Designing a nanobody against septicolysin

An exposed tryptophan lies on a helix near the end of the bacterial protein septicolysin, and the starting nanobody gathers several side chains around it. All structures and binding outcomes here are computed, and none has been measured.

The target: MKLAEALLLRSEYQTQLESLEERISSNLKIQEGDTPTEDPKELLQRAEALSGELCTLVQRINRTNHALTLEGGETLSDALARRDMLRTRRQMLSRLIQTANQRDYRLTHSEVRMVLTLDLGALQREMDRLSKEFRELDTRIQGLNWTCDLLD

The starting nanobody: QVQLQESGGGLVQAGGSLRLSCAASGTSISDKVMGWYRQAPGKERELVASINSNGYTLYADSVKGRFTISRDNAKNTVYLQMNSLKPEDTAVYYCAVFQLDDYYSGRIKYYWGQGTQVTVSS

Here is the predicted structure of the unmutated complex.
């Protein structure tokens, strides 16, 4: 399977495991004289088996991320960490710029003038730089995720 | 707020074709991963097809060669062309937008449409 398929399957397994927990919980206590809608022992066995499959899948994803490299020799693992940090920095700057552009409408008894303590233009330029770098890196990562096979 | 609206479902005879559409609002799809999922009665929701922002595609084995996912970023819309339909394709089909953005073991965050019913009669 492709690495991107494995990432999607990992999320599906996590969702299925949560669903199994809910279904077990719904059948864990029943009114005396009633029968459970589903057998909680069977559901628990399925959850245990699914956890084993999920663990194996996560291990294969991690091995694949360490083995694949981008052009220039950076591992996919290192590239993913760098991409995530570019996103984090970009999102922080975006929130700061949004805050700087908001009007203050919760004032005290007297009107207080608010002033910026950082150069908003510099924040905007840095966010644009990070956005470009993120897009370029993500394009390379997407190329690997969607074209390379998951390793054993 | 992100909203997804599916259309194009309905009743069709086996061997027929349908084209599903999913119009997005509240976000641009141009930098997003888009997908189609389906859920038949008594079964878990399963991936049918997905397409990334670069045009790479993935298909479930059960639909390969019969279904085609595509995107039109100018219309902010994703499509699923379904050919050679079989009764086992009967399900509610859901559009999704998501990101593969977690580093090692993260959860994919999905935004879902309401679904559109596809029924294939024999």
């Amino acid at each position: 399977m492709k690495l991107a398929e494995a990432l999607l399957l990992r999320s599906e397994y996590q969702t299925q495991l949560e669903s199994l927990e809910e279904r077990i919980s719904s059948n864990l206590k029943i009114q005396e004289g009633d029968t459970p809608t589903e057998d909680p022992k069977e559901l628990l066995q399925r959850a245990e088996a699914l956890s084993g499959e999920l663990c194996t899948l996560v291990q294969r994803i991690n091995r694949t991320n360490h083995a694949l490299t981008l052009e220039g020799g950076e591992t996919l693992s290192d590239a993913l960490a760098r991409r995530d940090m570019l996103r984090t920095r970009r999102q922080m700057l975006s929130r700061l710029i949004q805050t700087a552009n908001q009007r203050d409408y919760r004032l005290t008894h007297s009107e207080v003038r608010m002033v910026l303590t950082l150069d908003l233009g510099a924040l905007q330029r840095e966010m644009d730089r990070l956005s470009k770098e993120f897009r370029e890196l993500d394009t390379r990562i997407q190329g690997l995720n969607w074209t390379c096979d998951l390793l054993d | 707020q992100v909203q997804l609206q599916e259309s194009g479902g309905g009743l069709v005879q086996a061997g027929g074709s349908l084209r599903l559409s999913c119009a997005a609002s509240g976000t641009s799809i141009s930098d997003k991963v888009m997908g189609w999922y389906r859920q038949a009665p008594g079964k878990e929701r399963e991936l049918v097809a997905s397409i990334n922002s670069n045009g790479y595609t993935l298909y479930a084995d059960s639909v390969k060669g019969r279904f085609t996912i595509s995107r039109d970023n100018a219309k902010n819309t994703v499509y699923l062309q379904m050919n050679s339909l079989k009764p086992e394709d009967t399900a509610v089909y859901y559009c999704a937008v998501f990101q593969l953005d977690d580093y090692y073991s993260g959860r994919i965050k999905y935004y879902w449409g309401q679904g559109t019913q596809v029924t294939v009669s024999s």

Positions are numbered sequentially along each chain, not by an antibody scheme. That tryptophan is the target's W146. Each variant is built on the best design so far, the working design, and compared with it.

What happens with G to D at position 106, in the binder's CDR3? Prediction: the variant scores below the starting design. Glycine only grazes the target's R10 and Q14, and with aspartate the complex cannot be placed reliably. The loop may need glycine's backbone freedom, so it stays.

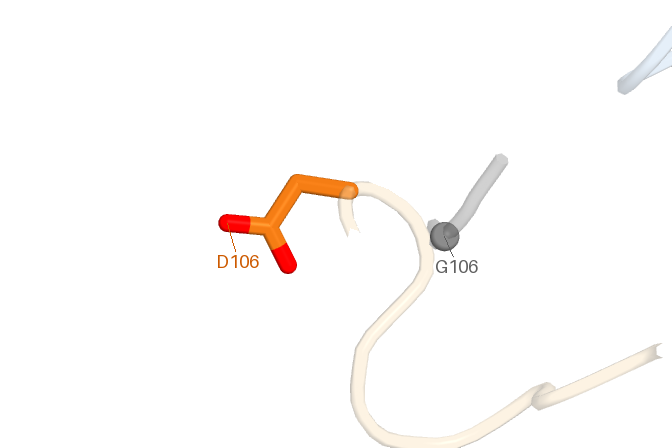
G to D at position 106, with no target residue near enough to draw; close-ups show old side chains in gray, new ones in orange and target residues in blue. The close-ups each come from a single predicted structure, whose polar contacts are dashed; the text goes by what most predictions agree on, which may be fewer bonds.

How about two CDR3 mutations, L to K at position 100 and Y to G at position 103? Prediction: the pair is far inferior by the score. L100 lies against the target's A4, L7, L8 and W146, and Y103 against its L80 and A81. The variant has no dependable pose. Putting charge in a greasy patch or removing a ring could each be responsible, and neither is kept.

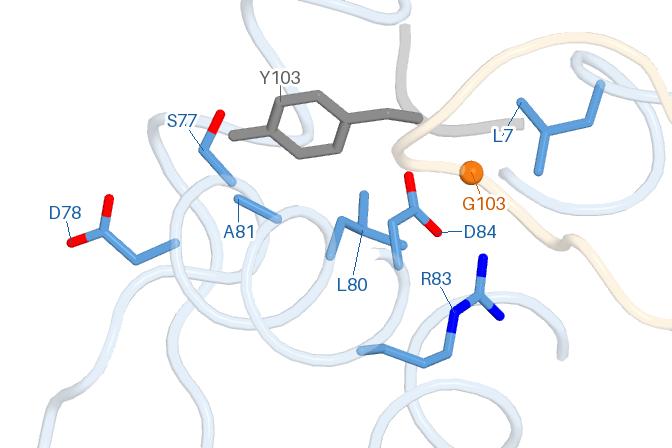
Y to G at position 103, laid onto the earlier design's pose, near target L80, A81 and D84.

What does K to Y at position 32, in CDR1, do? Prediction: it scores above the starting design. Neither side chain touches the target steadily. Elsewhere, the binder's D102 gains contact with target L80, and its Y104 packs and hydrogen-bonds against target D84. The effect appears indirect, perhaps through the shape of CDR3. This becomes the working design.

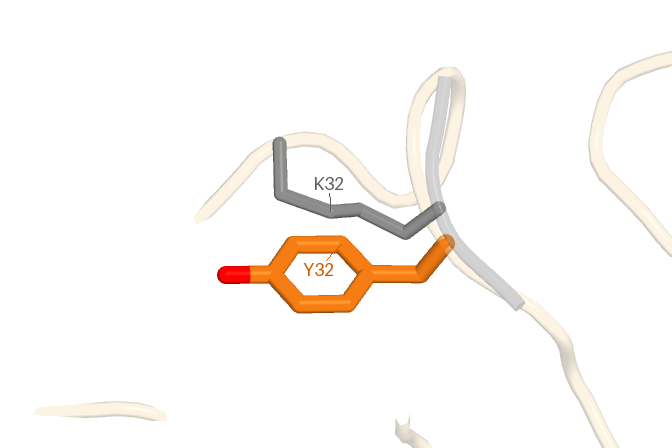
K to Y at position 32, with no target residue close enough to show.

Does L to I at position 58, in CDR2, matter? Prediction: the variant falls far below the working design. Leucine rests on the target's K2, E5 and W146, while isoleucine leaves the binding pose uncertain. The two are equal in size, but isoleucine branches nearer the backbone, which may spoil the fit. Leucine remains.

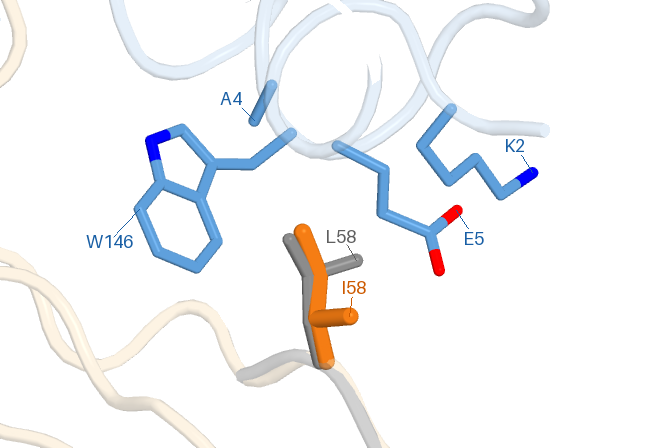
L to I at position 58, beside target K2, A4, E5 and W146.

Also in CDR2, what comes of N to D at position 54? Prediction: by the score, it is far inferior. Asparagine brushes the target's D138, T139 and Q142, and aspartate brushes only T139 and Q142. The binder's D102 gains a hydrogen bond to Q142, but its S105 loses its hold on target R10 and Q14. Repulsion from D138 is a plausible cause, and the mutation is dropped.

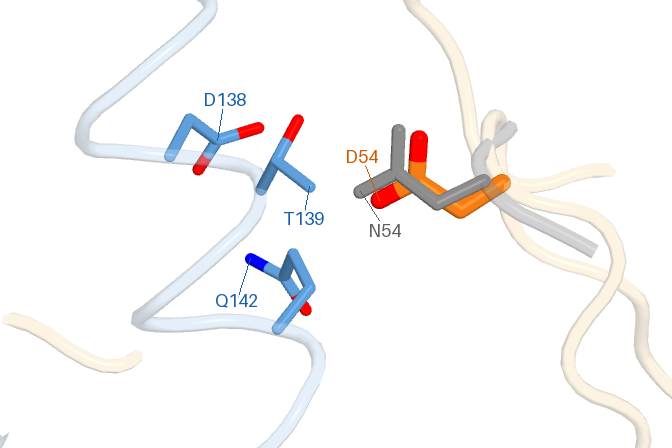
N to D at position 54, near target D138, T139 and Q142.

What if CDR3 takes Y to F at position 103 together with S to Q at position 105? Prediction: this variant scores below the working design. Phenylalanine retains tyrosine's contacts with the target's L80, A81 and D84. Serine hydrogen-bonds to target R10 and, through the backbone, Q14, whereas glutamine only skims these and V58. The binder's Y104 lets go of D84, though it gains a backbone bond to R10 and D102 gains a bond to Q142. The pair is set aside without showing which mutation is costly.

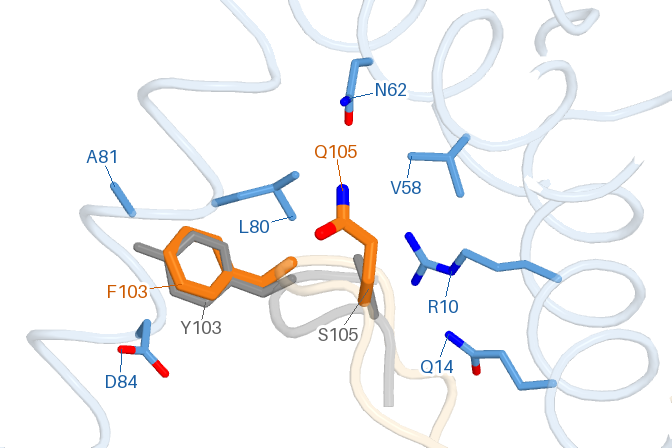
Y to F at position 103 and S to Q at position 105, with target R10, Q14, N62, L80 and D84.

How does S to R at position 105 fare? Prediction: it is inferior by the score. The backbone bond to target Q14 survives, but the packing and hydrogen bond with R10 go, and the binder's Y104 stops packing on D84. A positive side chain probably sits poorly beside the target's own arginine. The working design stands.

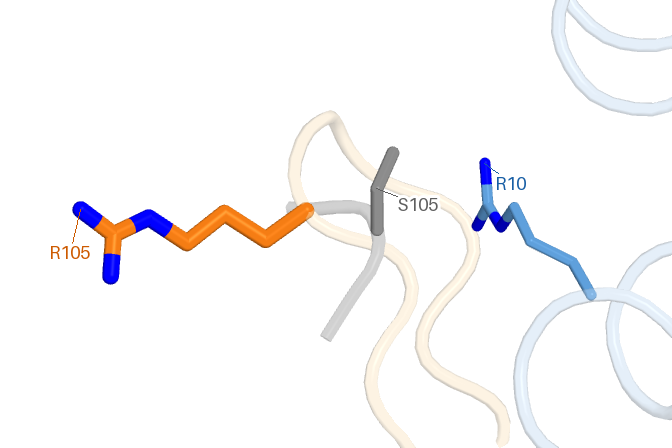
S to R at position 105, next to target R10.

Further along CDR3, what follows from I to F at position 108? Prediction: the score lands far below the working design's. Isoleucine nestles against the target's L8 and S11, with a backbone hydrogen bond to S11. With phenylalanine no trustworthy pose emerges, perhaps because a rigid ring is too bulky against this helix. Isoleucine stays.

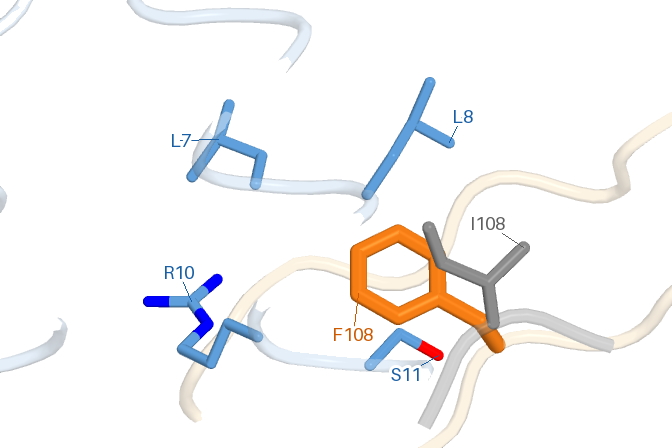
I to F at position 108, overlaid on the earlier design's pose, with target L7, L8, R10 and S11.

What about S to Y at position 105 with G to P at position 106? Prediction: the combination is far inferior by the score. Serine bonds to the target's R10 and Q14, and glycine grazes Q14, but the variant's placement is unreliable. Tyrosine adds bulk and proline restricts the backbone, so either could disturb the loop. Both are discarded.

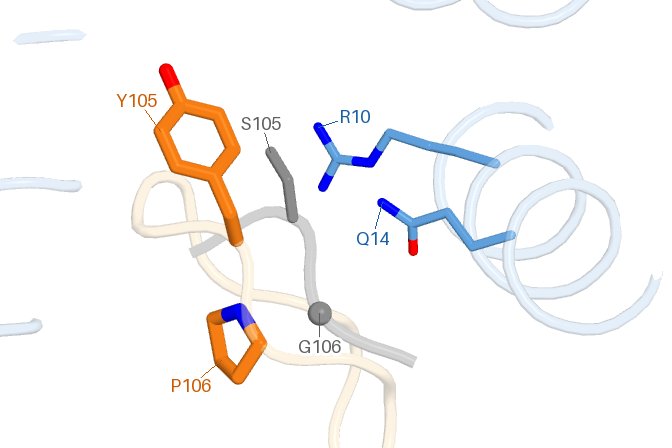
S to Y at position 105 and G to P at position 106, near target R10 and Q14.

What results from N to L at position 54 with R to K at position 107? Prediction: the variant is superior by the score. Leucine packs against the target's T139 and Q142, which asparagine only brushes. In CDR3, lysine preserves arginine's packing on target Q14 and E18 and its salt bridge to E18. The new packing, without aspartate's charge, is a tempting explanation, but neither mutation is tested alone. Both enter the working design.

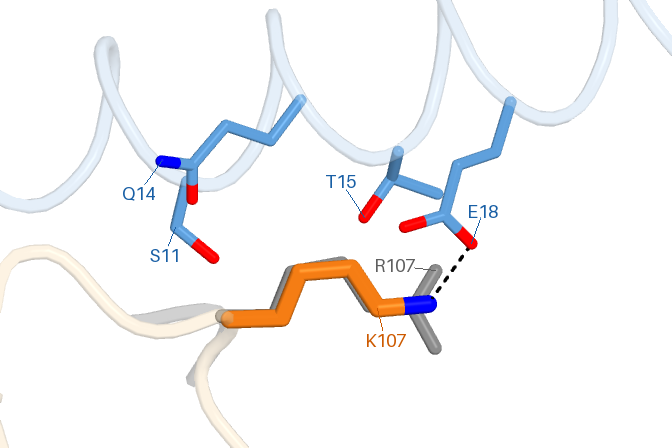
R to K at position 107, alongside target S11, Q14, T15 and E18.

Where does I to M at position 108 lead? Prediction: it scores below the working design. Methionine still touches the target's S11 but gives up L8 and the backbone bond. The binder's D102 gains contact with target L7, while L54 loses Q142 and S105 loses R10. Taken with the phenylalanine result, this suggests that a compact, branched shape matters here. Isoleucine is retained.

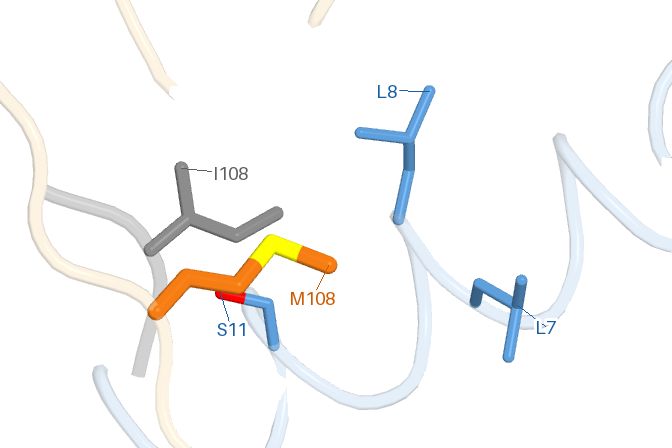
I to M at position 108, with target L7, L8 and S11.

And S to Q at position 105, on its own? Prediction: this scores above the working design. Glutamine gives up serine's hydrogen bond to target R10, keeps the packing there and the backbone bond to Q14, and forms a hydrogen bond to target N62. The binder's K107 gains a backbone bond to Q14, while L100 loses L7. A longer, neutral polar side chain seems to suit this spot, although the earlier pair containing it scores lower on a different background. Glutamine is carried forward.

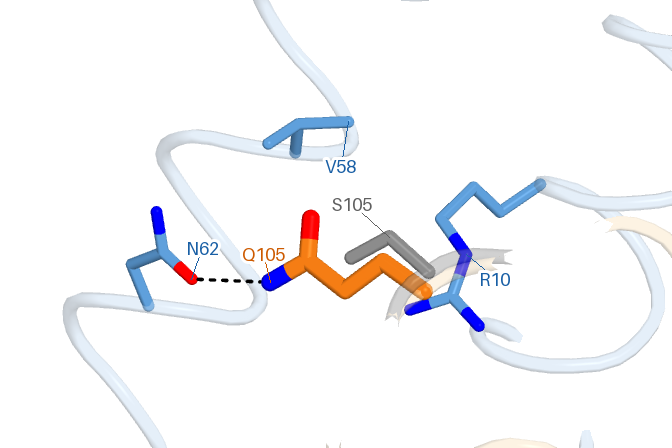
S to Q at position 105, among target R10, V58 and N62.

Back in CDR1, what is the effect of V to Y at position 33? Prediction: the variant is far inferior by the score. Tyrosine keeps valine's contact with the target's W146 and adds packing and a hydrogen bond with Q142. The binder's Y104 also reaches L80, but L100 loses A4, D101 loses its backbone bond to R10, and D102 loses L80. The larger ring may displace CDR3, outweighing its local gains. Valine stays.

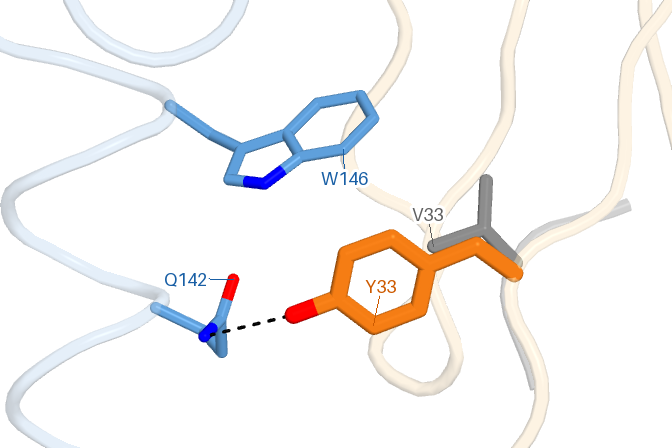
V to Y at position 33, beside target Q142 and W146.

How does Y to F at position 103 do alone? Prediction: it comes in below the working design. Both rings lie on the target's L80, A81 and D84, while the binder's L100 regains L7 and S50 loses W146. These contacts do not clearly explain the drop. Still, losing the hydroxyl may also account for the earlier pairing with glutamine scoring lower. Tyrosine is kept.

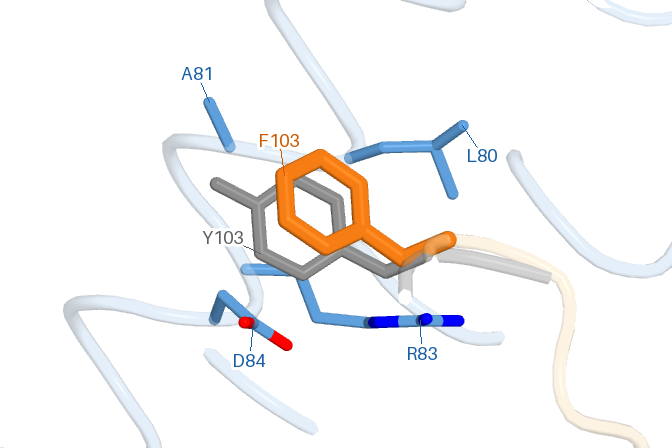
Y to F at position 103, against target L80, A81, R83 and D84.

What does F to L at position 98, in CDR3, bring? Prediction: a score far below the working design's. Phenylalanine presses on the target's L8, which leucine scarcely reaches. The binder's Y56 also loses G143, L100 loses A4, and D102 loses its hydrogen bond to N145. The ring probably supports the surrounding interface, and it remains.

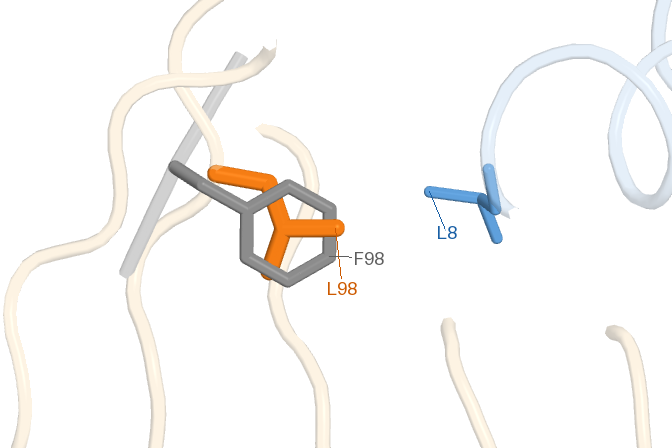
F to L at position 98, next to target L8.

The best design overall carries K to Y at position 32, N to L at position 54, S to Q at position 105 and R to K at position 107. It scores far above the start, with a confidently predicted interface.

Its sequence: QVQLQESGGGLVQAGGSLRLSCAASGTSISDYVMGWYRQAPGKERELVASINSLGYTLYADSVKGRFTISRDNAKNTVYLQMNSLKPEDTAVYYCAVFQLDDYYQGKIKYYWGQGTQVTVSS

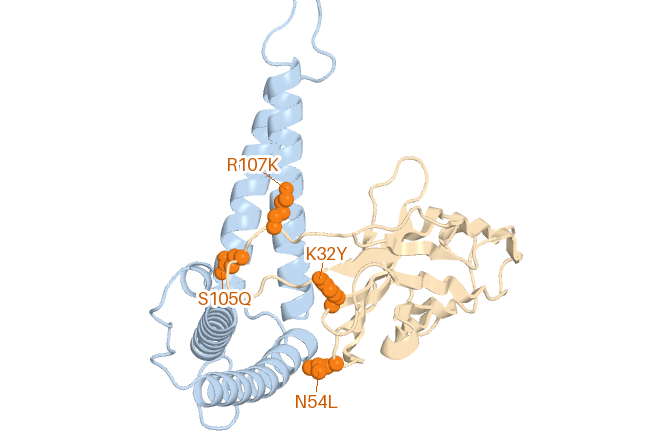
The final complex, with the target in pale blue, the binder in pale orange and side chains that differ from the start as orange spheres.

What does this target want from a binder? The predictions favor closely fitted, largely nonpolar cover for its W146 and L8. The binder's V33, S50, N52, Y56, L58 and L100 surround the tryptophan, while aromatic F98, L100 and branched I108 meet the leucine. At the edges they favor tyrosine at 103 over target L80 and A81, Y104 bonding to D84, and neutral glutamine at 105 reaching N62. The best design also pairs D102 with target R83 and a positive residue at 107 with E18, sets L54 on T139 and Q142, and has tyrosine at 32, apparently acting indirectly.

The predictions argue against aspartate at 54, arginine at 105, replacing glycine at 106, a large ring at 33 and a smaller side chain at 98. Even conservative swaps at 58, 103 and 108 lower the score, so shape appears to matter as much as chemical class.